The target was the bacterial molybdopterin synthase sulfur carrier subunit.

Target sequence: MKIKVKLYTTLEKYAKGKVLENNTIILHKDTTLQGLSHYLNIPNDNGIVFLVNDSLKDKEFGLHEGDEVKIFSFIAGG

Starting nanobody, numbered sequentially along the chain: QVQLQESGGGLVQAGGSLRLSCAASGSISSDALMGWYRQAPGKQREFVAISMGGRTNYAGSVKGRFTISRDNAKNTVYLQMNSLEPEDTAVYYCNVNLEGTPYWGQGTQVTVSA

None of these binders was made or assayed; all structures and effects on binding are predictions.

In the first trial, arginine 55 to isoleucine, asparagine 97 to glycine and glycine 100 to arginine, placed together in the starting binder, shifted predicted binding unfavorably. No reliable complex emerged. In CDR2, Arg55 had rested on the target's Phe74, while in CDR3, Asn97 had hydrogen-bonded to the backbone of target Asp54 and Leu56, and the Gly100 backbone to target Ser55. Glycine cannot supply Asn97's side-chain bonds, which may have contributed. The starting design remained the baseline.

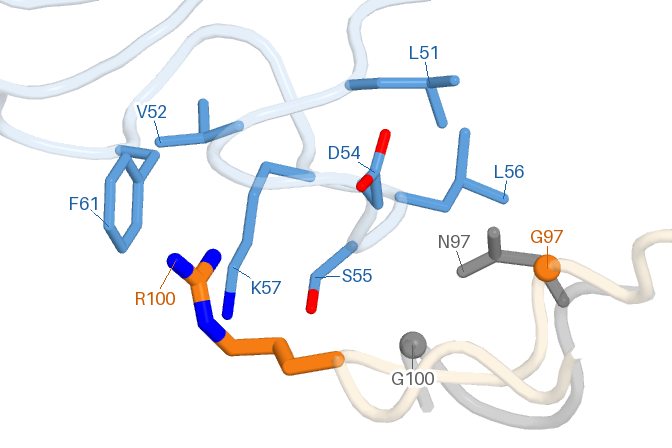
Glycine 100 to arginine and asparagine 97 to glycine, overlaid on the baseline pose near target Asp54, Ser55 and Leu56, with old side chains gray, new ones orange and target residues blue. Here and below, any dashes link polar atoms that lie close in one sampled model; the description keeps to bonds found in a majority of the models.

The second trial changed isoleucine 50 to leucine and threonine 56 to glutamine, both in CDR2. Predicted binding was essentially unchanged. Ile50 had lain against the target's Phe72 and Phe74; leucine, equally hydrophobic but differently branched, kept only Phe72. Gln56, like the threonine, merely grazed the target. Neither substitution was kept.

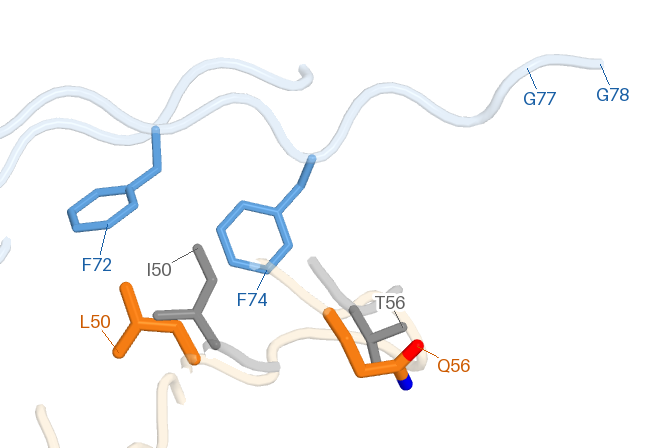
Isoleucine 50 to leucine and threonine 56 to glutamine, beside target Phe72, Phe74 and Gly78.

Following isoleucine 50 to asparagine and methionine 52 to threonine, computed affinity decreased relative to the baseline. The variant could not be placed with confidence. These CDR2 residues had covered the target's Val49, Phe72 and Phe74, and small polar side chains probably made a poor cover for that hydrophobic surface.

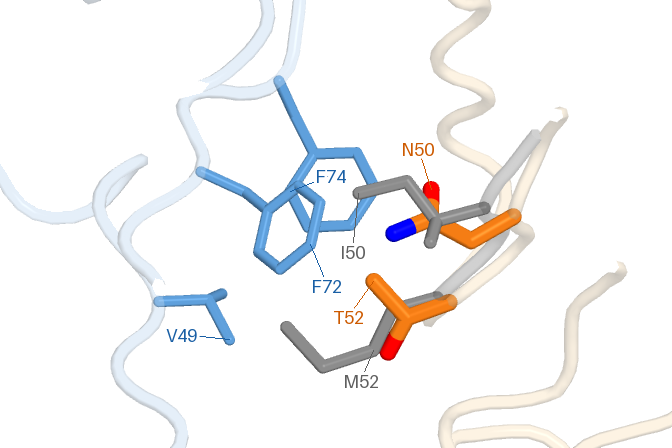
Isoleucine 50 to asparagine and methionine 52 to threonine, overlaid on the baseline pose by target Val49, Phe72 and Phe74.

After methionine 52 to tryptophan and asparagine 97 to threonine, the target was expected to be bound less well than by the baseline. The pose was uncertain. A rigid indole may not have fitted where flexible Met52 met the target's Val49 and Phe74, and threonine may have been too short to reproduce Asn97's hydrogen bonds.

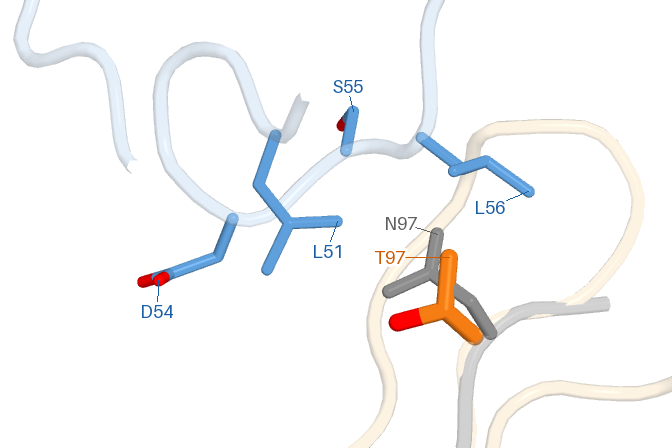
Asparagine 97 to threonine, overlaid on the baseline pose near target Leu51, Asp54 and Leu56.

The fifth trial placed leucine 33 to methionine, isoleucine 50 to phenylalanine and asparagine 97 to tryptophan in the baseline, and modelled binding shifted unfavorably. No dependable arrangement was found. Leu33, in CDR1, had contacted the target's Leu51. Tryptophan could have crowded the neighboring target loop at Asp54 to Leu56, but the combined result said little about any single substitution.

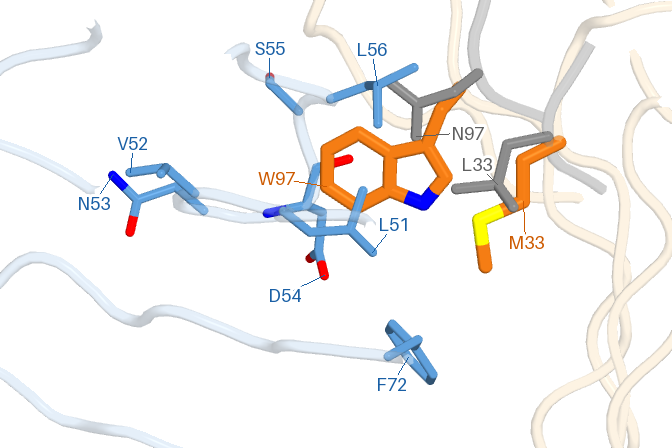
Asparagine 97 to tryptophan and leucine 33 to methionine, overlaid on the baseline pose near target Leu51 and Asp54 to Leu56.

The binder next received leucine 33 to glycine, serine 51 to aspartate and threonine 56 to serine. The predicted outcome was a decline in binding, with no trustworthy pose. Glycine removed the side chain that had met the target's Leu51. The binder's Ser51 and Thr56 had only brushed target Phe74, although a carboxylate near that ring may have been unwelcome.

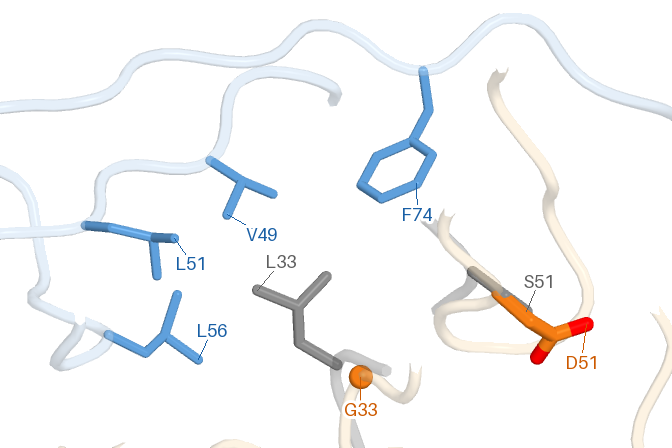
Leucine 33 to glycine and serine 51 to aspartate, overlaid on the baseline pose by target Leu51 and Phe74.

With threonine 56 to serine and proline 102 to methionine, predicted affinity fell below that of the baseline. The complex was not reliably modelled. Thr56 had been marginal to the interface, whereas Pro102 had sat against the target's Asp54 and Ser55. Proline restricts the backbone, so replacing it may also have loosened CDR3.

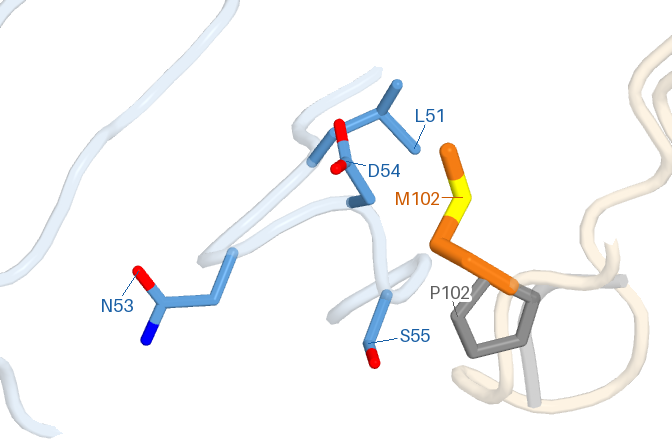
Proline 102 to methionine, overlaid on the baseline pose near target Asp54 and Ser55.

Following asparagine 57 to valine and asparagine 97 to leucine, the binder was predicted to hold the target less well. Its placement was doubtful. Asn57, in CDR2, had touched the target's Thr9 and hydrogen-bonded to the backbone of target Ser73. The aliphatic replacements could make neither this bond nor those of Asn97, and apparently offered too little in return. The starting design was still the baseline.

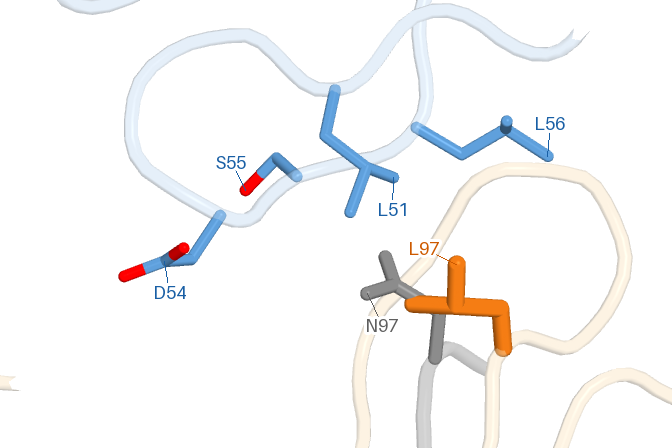
Asparagine 97 to leucine, beside target Leu51, Asp54, Ser55 and Leu56.

In the ninth trial, isoleucine 50 to tyrosine, asparagine 57 to alanine and glutamate 99 to tyrosine shifted predicted binding strongly in the binder's favor. Tyr50 retained the target's Phe72 and Phe74 and also reached its Leu51, as suits a broad ring on a hydrophobic strand surface. Ala57 gave up the bond to target Ser73 and settled against Phe74. Nearby, the binder's Arg55 now met target Ile75, while its Thr56 formed a backbone-to-backbone hydrogen bond with Ile75 and contacted target Gly78.

The small alanine may have let CDR2 approach the target strand more closely, although no substitution was tested alone. In CDR3, Tyr99 had no persistent contact, just as the glutamate had none. All three substitutions entered the new baseline.

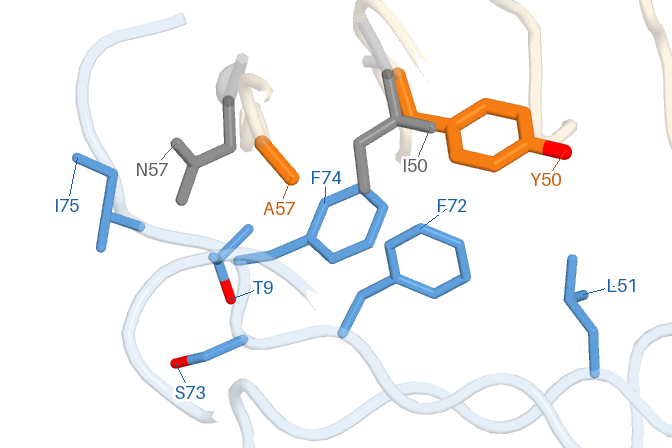
Asparagine 57 to alanine and isoleucine 50 to tyrosine, with target Leu51 and Phe72 to Ile75.

The tenth trial changed asparagine 97 to alanine and leucine 98 to glycine. The outcome for computed binding was an improvement. Ala97 lost the asparagine's hydrogen bonds but lay against the target's Leu51. Leu98 had lacked a lasting contact, whereas Gly98 bonded backbone to backbone with target Leu56. The binder's Tyr99 now rested on that leucine and hydrogen-bonded to target Asp58, and its Leu33 reached target Val49.

Smaller residues probably allowed CDR3 to reseat, with the main chain taking over the hydrogen bonding. Asn97 was therefore replaceable in this setting, although every earlier variant lacking it had fared worse. Both substitutions were carried forward.

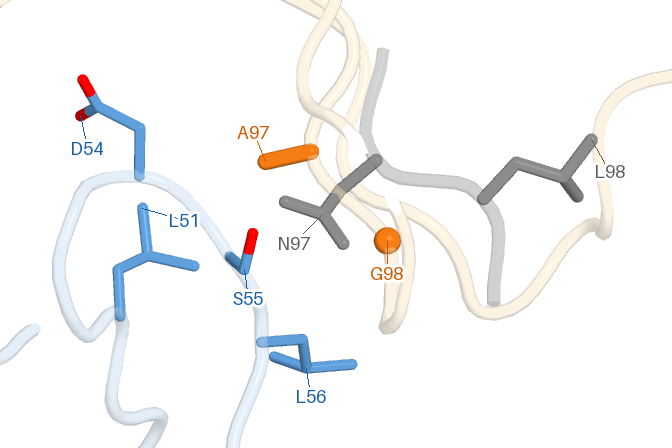
Asparagine 97 to alanine and leucine 98 to glycine, beside target Leu51 and Asp54 to Leu56.

Following alanine 57 to asparagine, tyrosine 58 to glutamine and glycine 98 to aspartate, predicted affinity decreased sharply from the new baseline. No convincing pose remained. Tyr58, at the end of CDR2, had only skimmed the target's Thr9, but Ala57 and Gly98 had sat against target Phe74 and Leu56, respectively. Larger polar side chains may have obstructed those close approaches.

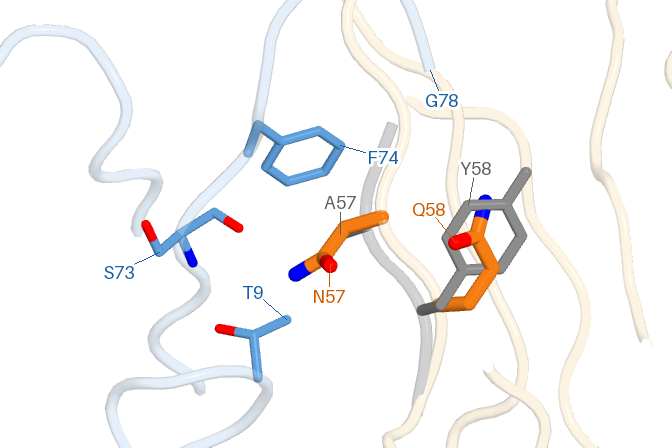
Alanine 57 to asparagine and tyrosine 58 to glutamine, overlaid on the baseline pose near target Thr9, Ser73 and Phe74.

With serine 51 to tyrosine and arginine 55 to tyrosine, the target was expected to be bound far less well. Tyr55 kept the arginine's contacts with target Phe74 and Ile75 and added Ala76, but lost its hydrogen bond to the backbone of target Asn46. Tyr51 scarcely reached target Gly78, and the binder's Thr56 lost its contact there. The added rings seemingly did not repay what they displaced.

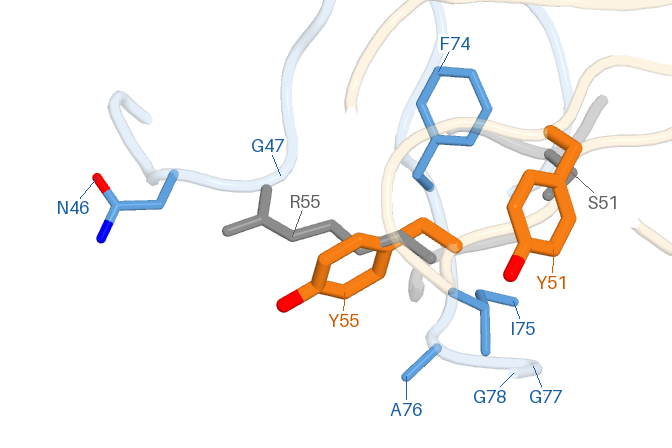
Arginine 55 to tyrosine and serine 51 to tyrosine, with target Asn46, Phe74 to Ala76 and Gly78.

Alanine 97 to glycine, tyrosine 99 to phenylalanine and glycine 100 to lysine, introduced together, shifted modelled binding very unfavorably. Gly97 no longer held the target's Leu51. Phe99, lacking a hydroxyl, lost the bond to target Asp58 and the packing along Leu56 to Asp58; its backbone bonded to target Asp54 instead, as did that of Gly98. Lys100 lost the bond to target Ser55.

Farther away, the binder's Leu33 parted from target Val49, Tyr50 from target Leu51, and framework Tyr37 lost a hydrogen bond to target Lys70. This suggested that the whole binder had shifted.

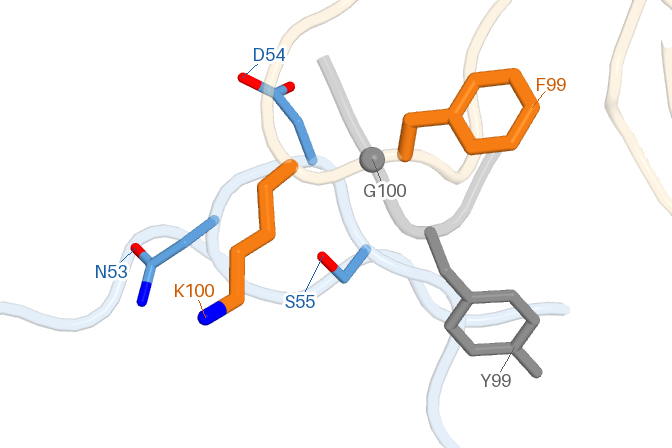
Tyrosine 99 to phenylalanine and glycine 100 to lysine near target Asn53 to Ser55, with the baseline binder overlaid on the new pose.

The fourteenth trial changed tyrosine 99 to isoleucine and glycine 100 to asparagine. The result was a decline in predicted binding. Ile99 offered only a backbone bond to the target's Ser55, which Asn100 hardly touched. The binder's Gly98 again bonded to target Asp54, and Leu33, Tyr37 and Tyr50 suffered the same losses as before. Since Ala97 was intact this time, the Tyr99–Gly100 pair appeared to set how CDR3 lay on the target.

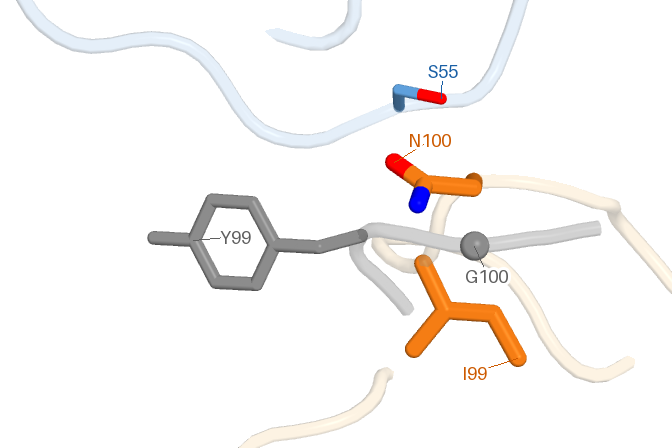
Tyrosine 99 to isoleucine and glycine 100 to asparagine near target Ser55, with the baseline binder overlaid on the new pose.

Following methionine 52 to arginine and threonine 56 to valine, computed affinity increased over the baseline. Arg52 stayed on the target's Phe74 and exchanged Val49 for Leu56. Though charged at its tip, arginine has a long aliphatic stem that can lie along such residues. Val56, similar in shape to threonine, preserved the backbone bond with target Ile75 and contacted Gly77 in place of Gly78. The binder's Arg55 gained a hydrogen bond to the backbone of target Phe74. Both substitutions joined the baseline.

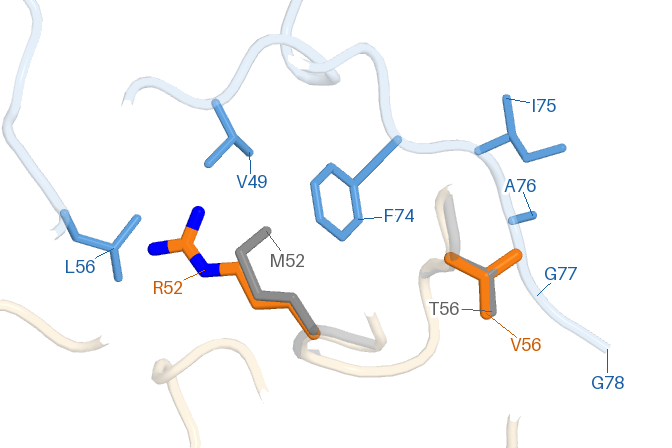
Threonine 56 to valine and methionine 52 to arginine, with target Val49, Leu56 and Phe74 to Gly78.

After arginine 52 to glutamine and tyrosine 99 to aspartate, the target was predicted to be bound much more weakly. The binder had no well-defined position. Glutamine offered less reach than Arg52 between the target's Leu56 and Phe74. Aspartate removed the ring that had lain on Leu56 and could have been repelled by target Asp58, the tyrosine's hydrogen-bond partner.

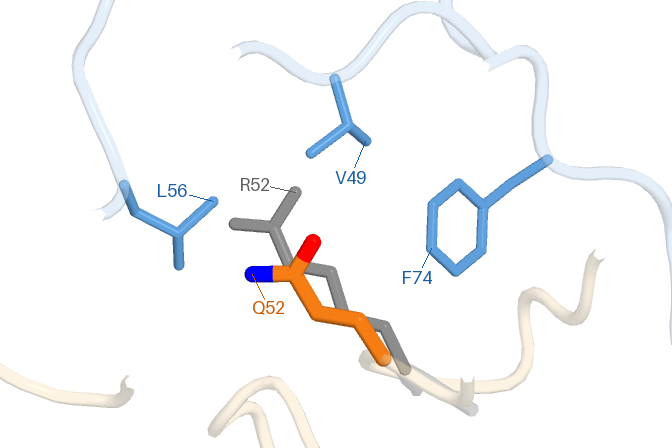
Arginine 52 to glutamine, overlaid on the baseline pose near target Val49, Leu56 and Phe74.

Leucine 33 to tyrosine and tyrosine 58 to histidine, placed in the baseline, moved predicted binding steeply downward. The modelled complex was unreliable. Leu33 had been nestled among the target's Val49, Leu51, Leu56 and Phe74, where a larger ring with a hydroxyl may not have fitted. Tyr58 had only grazed target Thr9, though its replacement could not be ruled out as a cause.

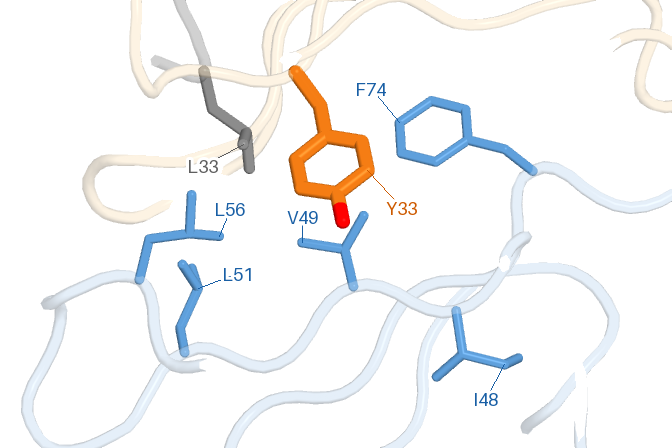
Leucine 33 to tyrosine, among target Val49, Leu51, Leu56 and Phe74.

The binder then received arginine 52 to valine and tyrosine 99 to isoleucine. The outcome was a large decline in expected binding, without a credible pose. Valine was probably too short to span the target's Leu56 and Phe74, and isoleucine could not hydrogen-bond through its side chain to target Asp58. Hydrophobicity alone did not seem to suffice.

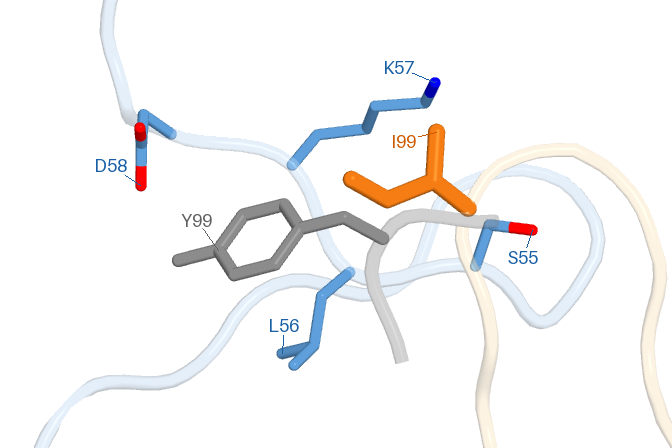
Tyrosine 99 to isoleucine, overlaid on the baseline pose along target Ser55 to Asp58.

The best design was that of the fifteenth trial, which had a confidently modelled interface and was predicted to bind far better than the start. It carried the new residues Tyr50, Arg52, Val56, Ala57, Ala97, Gly98 and Tyr99.

Final sequence: QVQLQESGGGLVQAGGSLRLSCAASGSISSDALMGWYRQAPGKQREFVAYSRGGRVAYAGSVKGRFTISRDNAKNTVYLQMNSLEPEDTAVYYCNVAGYGTPYWGQGTQVTVSA

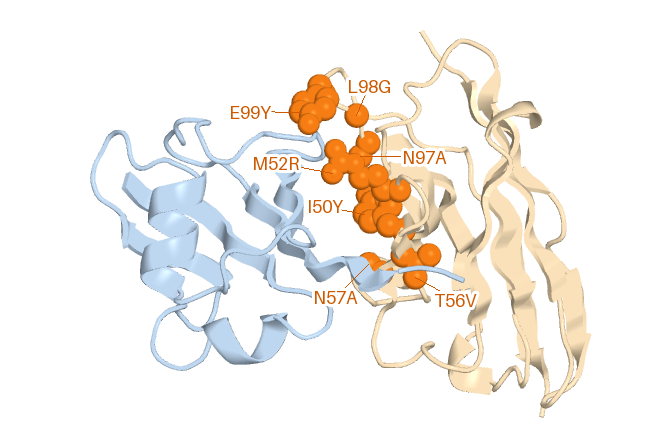
The final complex, with the target pale blue, the binder pale orange and side chains differing from the start as orange spheres.

The predictions favored a binder that covered the target's hydrophobic patch of Val49, Leu51, Leu56, Phe72 and Phe74. This was served by a medium aliphatic side chain at binder position 33, tyrosine at 50 and a long, flexible side chain at 52, with arginine in the best design. In the framework, Phe47 lay on target Tyr8 and Phe72, and Tyr37 bonded to target Lys70; neither was varied.

On either side of the patch, the predictions favored close backbone contact. In CDR2, Gly54, Arg55 and Val56 hydrogen-bonded along the target's Phe74 to Gly77, beside a small Ala57. In CDR3, compact Ala97, Gly98, Gly100 and Pro102 fitted against the target's Leu51 and its Asp54 to Leu56 loop, while Tyr99 supplied a ring for target Leu56 and a hydroxyl for target Asp58.

The predictions disfavored larger residues at binder positions 57, 97, 98 and 100, short or bulky aromatic ones at 52, and the replacements tried for Leu33, Arg55, Tyr99 and Pro102. Because substitutions always came in groups, these preferences were inferences from combinations and were less certain for any one position.